The binder covers a patch made mostly of loops on a Rieske domain-containing protein from Alicyclobacillaceae. Histidines and arginines lie there among aromatic and aliphatic side chains, with a few strand residues completing the surface. The binder is an antibody Fv.

Target sequence: MSLVKVASLPALQEQSMQRVRVNDTDVLLLWVNGTVYAVSDTCTHARVSLADGWLEGDILCCPRHGGKFDLKTGKAVAFPAIRSLPKYLVHVDGEDVYVDVE

Starting design: VH: QVHLVQSGSELKKPGASVKVSCKASGYSFTGNEVKWVRQAPGQGLEWMGWIDTVEGVPAYAQGFTGRFVFSLDTSVDTAFLEISSLKTEDTGIYYCATDIDVDGDDDDGGPEEREVWGRGTLVTVSS VL: QSVLTQPPSASGTPGQSVNISCSGSSSNIKKYLVYWYQQLPGTAPKLLIYRHNKRPSGVPDRFSGSKSDTSASLAISGLRSEDEADYYCATWDKSEFSELFGGGTKLTVL

Computed backbone of the complex, before any changes:
């Protein structure tokens, strides 16, 4: 398993969220309070892109039916989300963001 | 080819029960919700709620939290709507619908969506 | 009492364009994904537009959607007689914890 360069840190800092594809996995990158998170871009309830959602602190909000996920743990924290959102390993080197989806 | 095959029309008296089936053909339910939508005669569409196909957890719209029960039997890829204590105002067409996964992305890189709807089940409740 | 408001009817002649509005609020359209459905007479609804402005495969590009703040719009260009149908917008509403459908717009092609 290996890290893949997926994004520019400055661009991610400006947008707060960025959807990228890594080895056939759709990943959502997030910049929240000095931390880069990488999670599955697909809501575990409705199979829609979370890139269209929003942040409430460290909570990622799904734009389909209001499910929510804690970015620190990946756990679902608001119904209708029940199953955890997969999290991925992130490495930042200078201005480059790397993700390992395996 | 994916279809949702719904059970046939029902004619019932007030106070009776009905169970509508919604069977997937050419598709197994795979983590997408099955939603139920009612349409009273000459009226618009009314969301009743959904059932999650992985955990089997239903959610109901406020007007449907009593006499309406969603269930799922994944061994035969069939969702069910049961209505108890039928009232004349329950008369209408009941649709099931689900999202299905498709290959490919839309033009901004997001997943393409496709919904499949059953043809509807007419439930008529009259004295 | 959250509602999505659509005009009850719309009309046009073949070849013209028509817009169907859908007005909502900050508890629904502002935050959540907007969907449009076409219901031809005597048939089940069909998904026409997803995520505000995307078309499923098989939907002609003369159908388009847009969203701005608390409102959404369905545009149909190059009207054809087969477009005569009822059209519904739909989105999630946080305050009612429900999916809302608009009241529907009956499109007549004259």
């Amino acid at each position: 398993m290996s890290l893949v360069k997926v994004a520019s840190l400055p661009a991610l800092q400006e947008q707060s969220m960025q959807r990228v594809r890594v080895n056939d996995t759709d990943v959502l990158l997030l910049w929240v309070n000095g931390t880069v998170y990488a999670v599955s871009d697909t809501c575990t309830h409705a199979r829609v892109s979370l890139a269209d959602g929003w942040l409430e602190g460290d909570i990622l909000c799904c734009p389909r039916h209001g499910g929510k996920f804690d970015l620190k743990t990946g756990k679902a924290v608001a119904f209708p989300a029940i199953r955890s959102l997969p999290k991925y390993l992130v490495h930042v080197d200078g201005e480059d963001v790397y993700v390992d989806v395996e | 080819q994916v279809h949702l095959v719904q059970s046939g029309s029902e004619l019932k008296k007030p106070g009776a029960s009905v169970k509508v089936s919604c069977k997937a053909s050419g598709y197994s339910f795979t983590g997408n919700e099955v939603k139920w939508v009612r349409q009273a005669p000459g009226q618009g569409l009314e969301w009743m709620g959904w059932i999650d196909t992985v955990e089997g957890v239903p959610a109901y719209a406020q007007g449907f939290t009593g006499r309406f029960v969603f269930s799922l039997d994944t061994s035969v890829d069939t969702a069910f709507l049961e209505i108890s204590s039928l009232k004349t105002e329950d008369t209408g067409i009941y649709y099931c619908a689900t999202d299905i996964d498709v290959d490919g992305d839309d033009d901004d890189g997001g997943p393409e969506e496709r919904e499949v709807w059953g043809r509807g089940t007419l439930v008529t409740v009259s004295s | 009492q959250s509602v999505l408001t659509q005009p009850p009817s719309a009309s046009g002649t073949p070849g013209q364009s028509v817009n169907i509005s859908c007005s909502g609020s900050s508890s629904n359209i502002k935050k959540y994904l907007v969907y449009w459905y076409q219901q031809l007479p005597g048939t089940a609804p069909k998904l026409l537009i997803y995520r505000h402005n995307k078309r499923p495969s098989g939907v002609p590009d003369r159908f388009s959607g847009s969203k701005s703040d608390t409102s959404a719009s369905l545009a149909i260009s190059g009207l054809r007689s087969e477009d005569e149908a009822d059209y519904y917008c739909a989105t999630w509403d946080k305050s009612e914890f429900s999916e809302l459908f608009g009241g529907g717009t009956k499109l007549t092609v004259l």

The prefixes H: and L: mark the binder's heavy and light chains, and residues without a prefix belong to the target. Numbering is sequential along each chain rather than by an antibody scheme. All structures and binding outcomes here are computed, not measured. Each variant is made from and compared with the reference, the best design so far, which at first is the starting design.

## Variant 1: H:V54A

H:V54, in CDR-H2, rests against R83. Should it be shortened to alanine, recognition of the target is predicted to continue essentially unaltered. Alanine still reaches R83, so the extra methyl groups of valine seem to add little. The reference keeps valine.

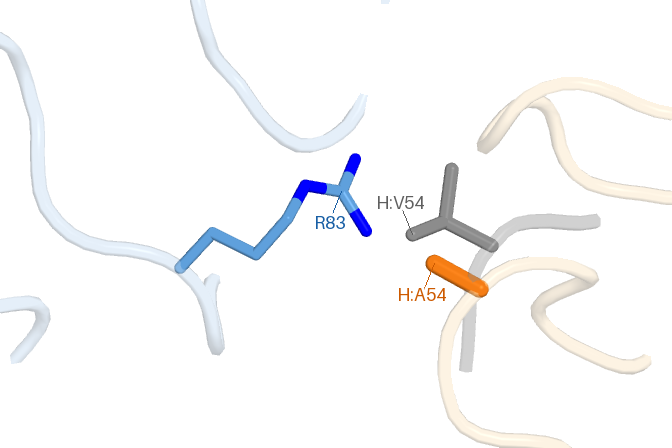
H:V54A beside R83, with the old side chain in gray, the new one in orange and the target in blue. Only one of the repeated predictions is pictured each time, with dashes for its possible hydrogen bonds; some don't hold up in repeat predictions, and the text doesn't count them.

## Variant 2: L:W92S

L:W92, in CDR-L3, lies against R64 and H65 and hydrogen-bonds to the H65 backbone. L:W92S, compared with the reference, is predicted to reduce affinity greatly. The variant cannot be placed reliably on the target. Serine probably lacks both the broad face and the reach of the indole ring, and tryptophan stays.

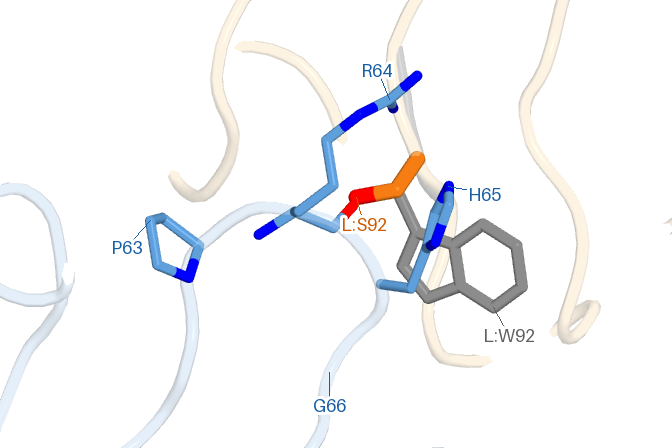
L:W92S, overlaid on the reference pose, with P63, R64, H65 and G66.

## Variant 3: H:V54L

This change puts a longer side chain where H:V54 meets R83. The computed effect of H:V54L on binding is neutral. Leucine keeps the R83 contact. Elsewhere, H:E33 settles against H45, while H:W50 loses its hydrogen bond to H45 and H:V57 leaves I82. With alanine also tolerated, size appears to matter little here, and valine remains.

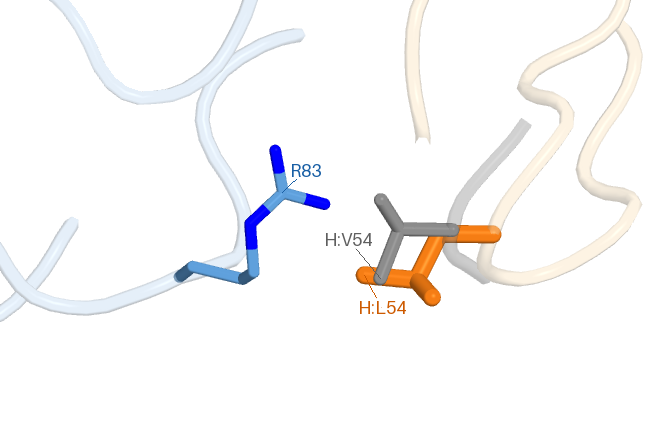
H:V54L next to R83.

## Variant 4: H:E115D

H:E115, in CDR-H3, only grazes R64. Should it become aspartate, recognition is expected to stay about the same. The shorter acid has no lasting target contact, while H:D99 gains a salt bridge with R64. The rearrangement brings no evident advantage and is not carried forward.

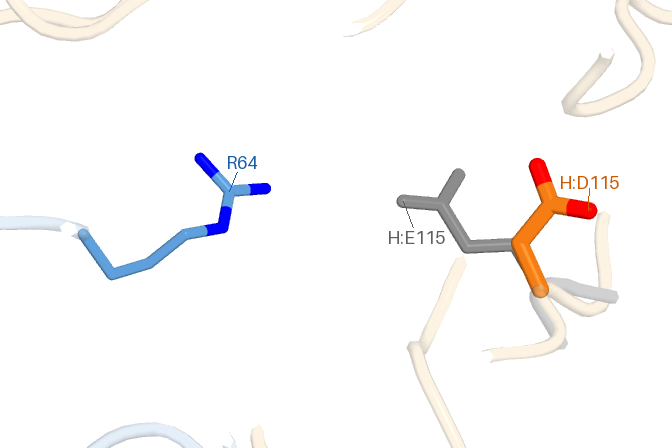
H:E115D and the target's R64.

## Variant 5: H:D101N

H:D101, in CDR-H3, sits against R47 and forms a salt bridge with it. H:D101N, compared with the reference, is predicted to preserve affinity. Asparagine keeps the packing and replaces the salt bridge with a hydrogen bond. A polar partner of this shape may be enough for R47, even without a charge. The reference retains aspartate.

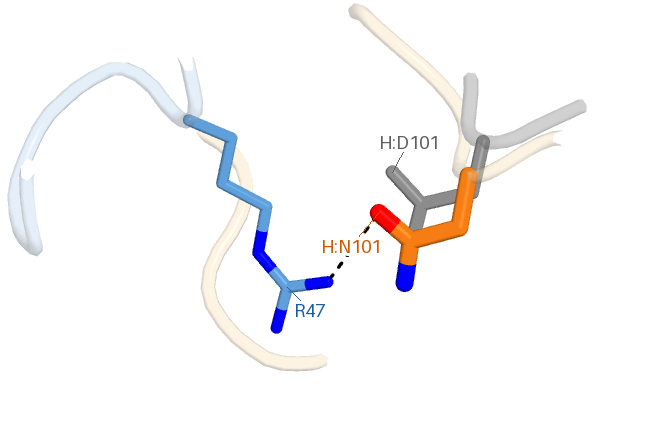
H:D101N alongside R47.

## Variant 6: L:Y35I

L:Y35, in CDR-L1, both touches R64 and hydrogen-bonds to it. The modelled effect of L:Y35I on binding is strongly detrimental, and no dependable bound arrangement emerges. Isoleucine is shorter and has neither ring nor hydroxyl, so it probably cannot hold the arginine as tyrosine does. This variant does not separate those features. Tyrosine stays.

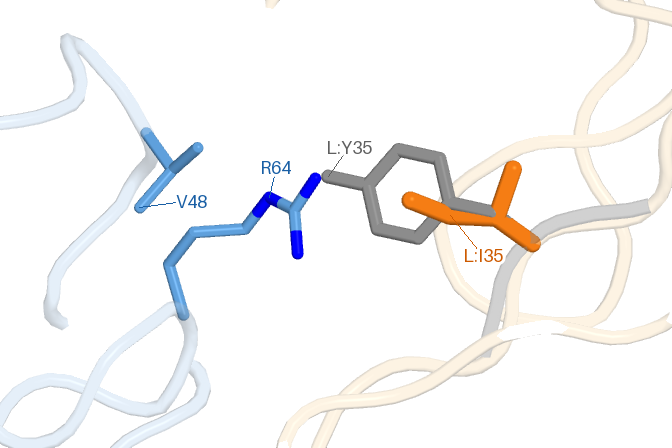
L:Y35I, superimposed on the reference pose, with V48 and R64.

## Variant 7: L:Y32W

L:Y32, also in CDR-L1, nestles against W54 and P63. Should tryptophan replace it, recognition is predicted to deteriorate sharply. The position of the Fv on the target becomes uncertain. Aromatic rings generally pair well with tryptophan and proline, but a fused double ring may be too bulky for this space. The change is dropped.

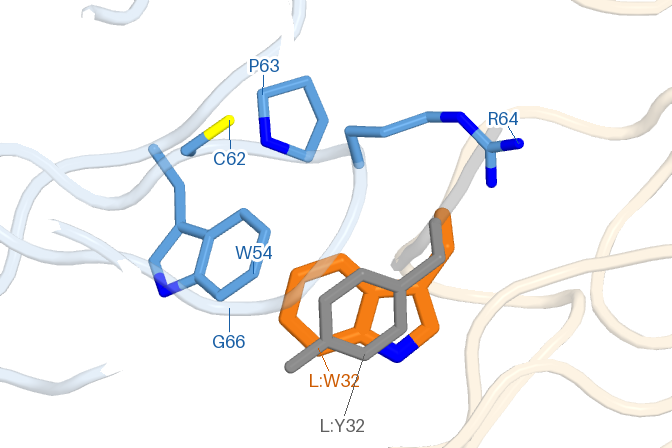
L:Y32W, laid onto the reference pose, with W54, C62, P63, R64 and G66.

## Variant 8: L:Y32A

Here the ring that meets W54 and P63 is cut back to a methyl group. L:Y32A, compared with the reference, is predicted to reduce affinity severely. Again there is no trustworthy model of the complex. Alanine presumably leaves a gap, and the results with both larger and smaller residues suggest a close size requirement. The reference is unchanged.

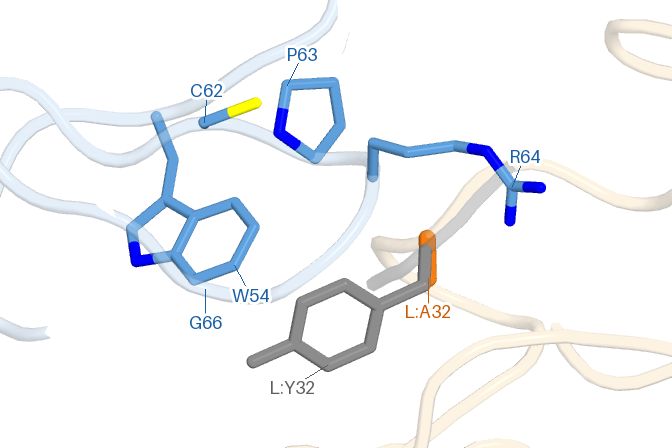
L:Y32A with W54, C62, P63, R64 and G66.

## Variant 9: L:F97S

L:F97, in CDR-L3, covers F79 and P80. The computed effect of L:F97S on binding is detrimental. Serine makes no sustained contact with the target. A small polar side chain is probably a poor substitute for a ring that buries this nonpolar pair, so phenylalanine is kept.

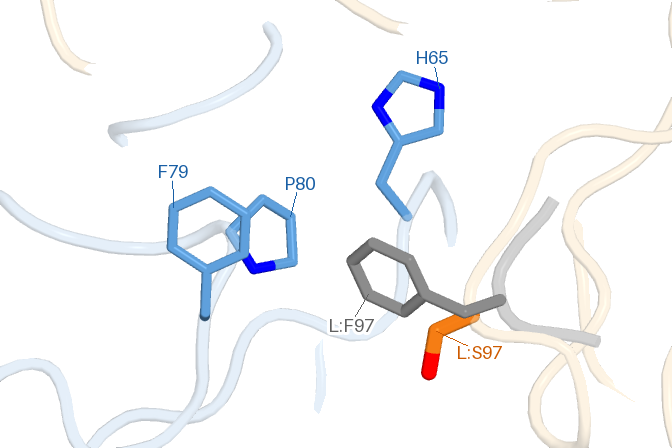
L:F97S near H65, F79 and P80.

## Variant 10: H:D99N

H:D99, in CDR-H3, has no persistent target contact in the reference. Should it become asparagine, recognition is expected to continue much as before. Asparagine does not engage the target either, so the charge appears to matter little in this setting. Aspartate stays.

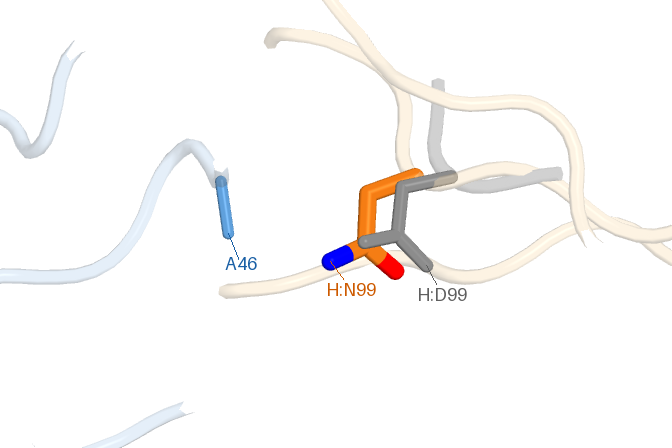
H:D99N and the target's A46.

## Variant 11: L:Y32F

This change removes just the hydroxyl from the ring beside W54 and P63. L:Y32F, compared with the reference, is predicted to enhance affinity. Phenylalanine keeps both contacts and also meets G66, although H:W50 loses its hydrogen bond to H45. The site seems to suit a single ring, and omitting the hydroxyl may ease the fit or avoid burying a polar group. This variant becomes the reference.

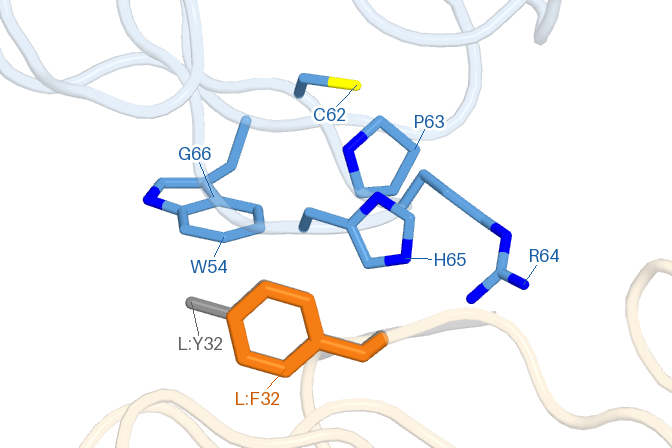
L:Y32F among W54, C62, P63, R64, H65 and G66.

## Variant 12: H:E33Y

H:E33, in CDR-H1, hydrogen-bonds to H45 in the starting design but only brushes H45, A46 and H65 in the current reference. The modelled effect of H:E33Y on binding is favorable. Tyrosine presses against those same residues, and its ring probably covers the histidines better than a flexible acid can. Elsewhere, H:D99 gains a backbone hydrogen bond to R47 and H:E113 meets V48, while L:W92 loses its packing with R64. H:E33Y joins L:Y32F in the reference.

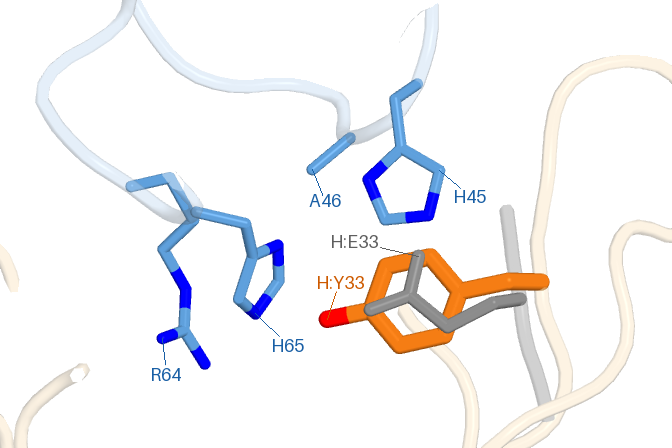
H:E33Y with H45, A46, R64 and H65.

## Variant 13: L:W92Q

L:W92 still lies against H65 and hydrogen-bonds to its backbone. Should glutamine take its place, recognition is predicted to deteriorate greatly. No convincing bound position is found. Glutamine is longer than serine and can donate a hydrogen bond, yet it too fares badly. The rigid, broad indole therefore seems important, and it is retained.

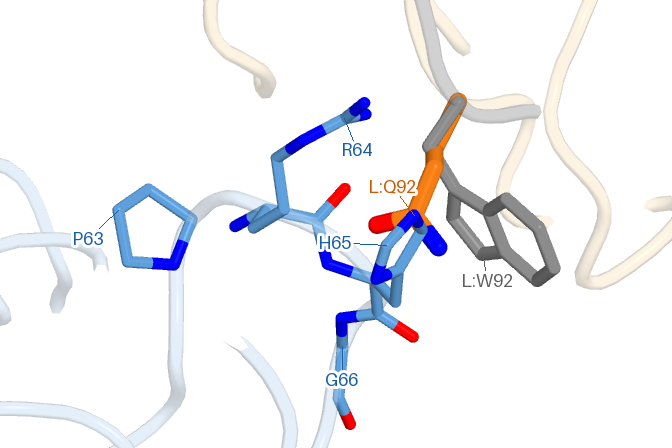
L:W92Q, overlaid on the reference pose, with P63, R64, H65 and G66.

## Variant 14: H:E55D

H:E55, in CDR-H2, makes only glancing contact with I82 and R83. H:E55D, compared with the reference, is predicted to preserve affinity. Aspartate forms a salt bridge with R83, while H:E113 loses contact with V48. The two may offset each other, or the new ion pair may barely repay the cost of shedding water. Glutamate remains.

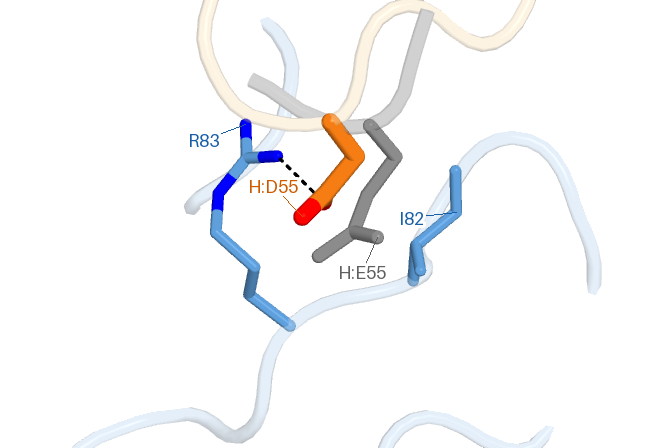
H:E55D beside I82 and R83.

## Variant 15: L:F32L

L:F32 contacts W54, P63 and G66. The computed effect of L:F32L on binding is detrimental. Leucine holds on to P63 alone, and the backbone hydrogen bond from H:D99 to R47 also disappears. Hydrophobicity is apparently not sufficient, since a branched side chain does not span the site as a flat ring does. Phenylalanine stays.

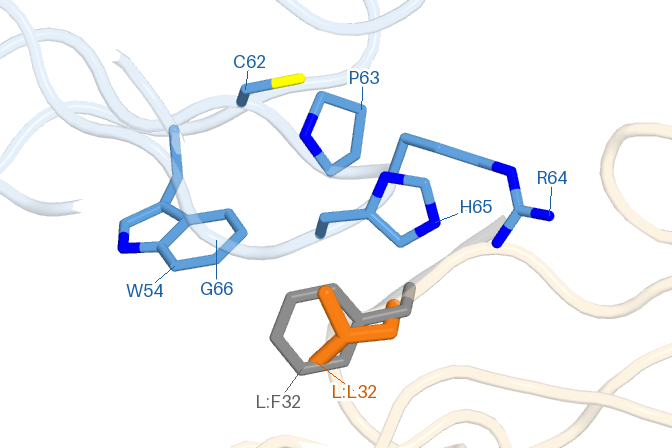
L:F32L amid W54, C62, P63, R64, H65 and G66.

## Variant 16: H:G109K

H:G109, in CDR-H3, skims R19 and R21. Should it become lysine, recognition is expected to remain about the same. Lysine finds no stable target contact, which may explain why a positive charge is tolerated near these arginines. H:D99 loses its backbone hydrogen bond to R47, but a potentially repulsive approach between L:R51 and R19 also goes. The change is not kept.

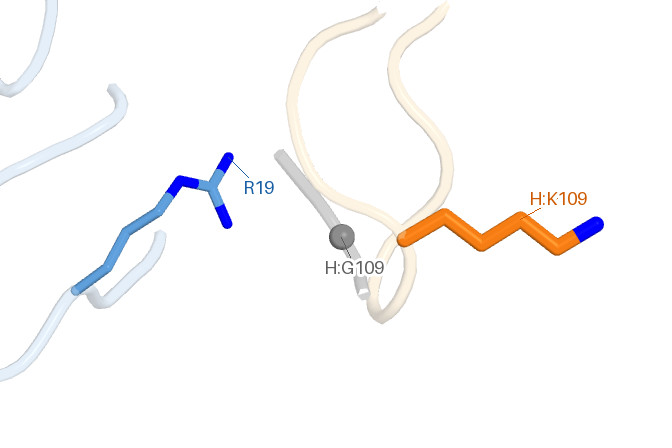
H:G109K and the target's R19.

## Variant 17: H:N32Y

H:N32, in CDR-H1, leans on R47. H:N32Y, compared with the reference, is predicted to enhance affinity. Tyrosine contacts A46 as well as R47, and the backbone hydrogen bonds to R47 shift from H:T30 and H:D99 to H:V102 and H:E112. The ring likely gives the long arginine side chain a broader surface to rest on, though the rearranged bonds may also contribute. This variant is the new reference.

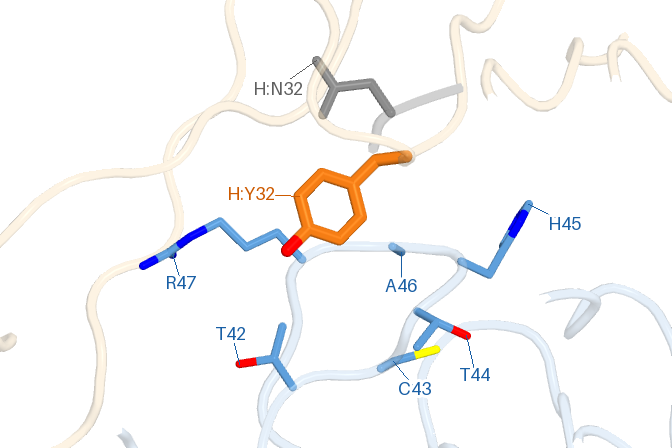
H:N32Y along T42, C43, T44, H45, A46 and R47.

## Variant 18: L:F32K

In this reference, L:F32 sits against W54 and P63. The modelled effect of L:F32K on binding is strongly detrimental. Lysine only lightly touches W54, P63 and R64, and L:K31 loses contact with W54, although L:W92 regains R64. A flexible, charged chain probably fills this nonpolar site poorly and may be repelled by R64. Phenylalanine is retained.

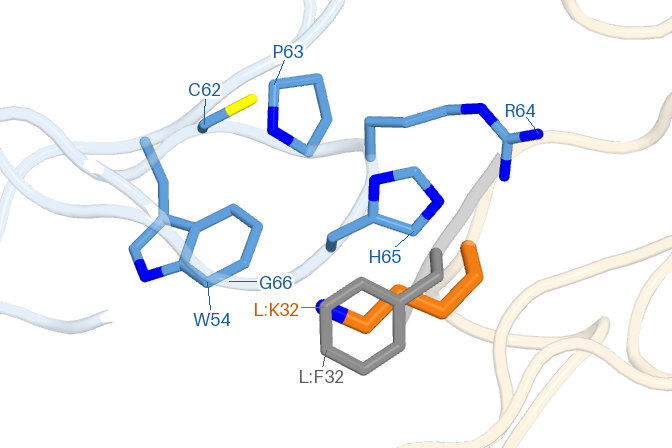
L:F32K with W54, C62, P63, R64, H65 and G66.

## What the predictions favor

The best design carries H:N32Y/H:E33Y/L:Y32F. It is predicted to bind far better than the starting design, and its interface is modelled with confidence.

Final design: VH: QVHLVQSGSELKKPGASVKVSCKASGYSFTGYYVKWVRQAPGQGLEWMGWIDTVEGVPAYAQGFTGRFVFSLDTSVDTAFLEISSLKTEDTGIYYCATDIDVDGDDDDGGPEEREVWGRGTLVTVSS VL: QSVLTQPPSASGTPGQSVNISCSGSSSNIKKFLVYWYQQLPGTAPKLLIYRHNKRPSGVPDRFSGSKSDTSASLAISGLRSEDEADYYCATWDKSEFSELFGGGTKLTVL

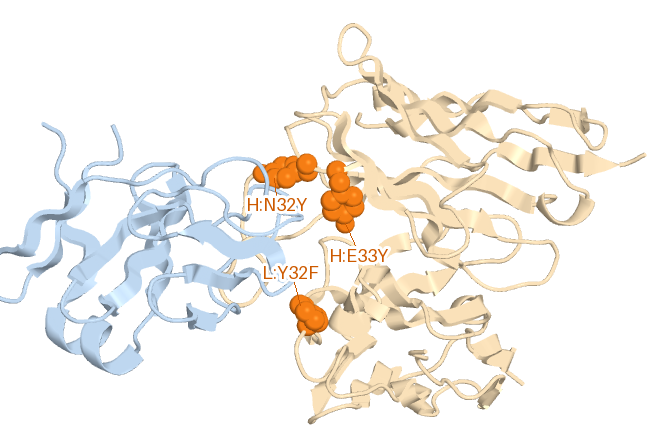
The whole final complex, with the target in pale blue, the binder in pale orange and the side chains that differ from the start as orange spheres.

The predictions favor aromatic side chains fitted to the target's loops. On the heavy chain, H:Y33 covers H45, A46 and H65, and H:Y32 covers A46 and R47. Both offer a ring in place of a smaller polar residue.

On the light chain, the site at W54 and P63 is selective. Phenylalanine does best at L:32, ahead of tyrosine. Leucine is predicted to weaken binding, and alanine, tryptophan and lysine to weaken it greatly. The models also favor keeping L:Y35 for R64, L:W92 for H65 and its backbone, and L:F97 for F79 and P80. H:W50, against H45, H65 and P80, and the L:E99 salt bridge with R64 are part of the final interface, but no variant tests them.

The changes tried at H:54, H:55, H:99, H:101, H:109 and H:115 make little predicted difference, even when a salt bridge is gained or lost. The predictions thus favor close ring packing over extra charge pairs. They argue against replacing the light chain's contact rings with small, aliphatic or flexible polar side chains, and against enlarging the ring beside W54 and P63.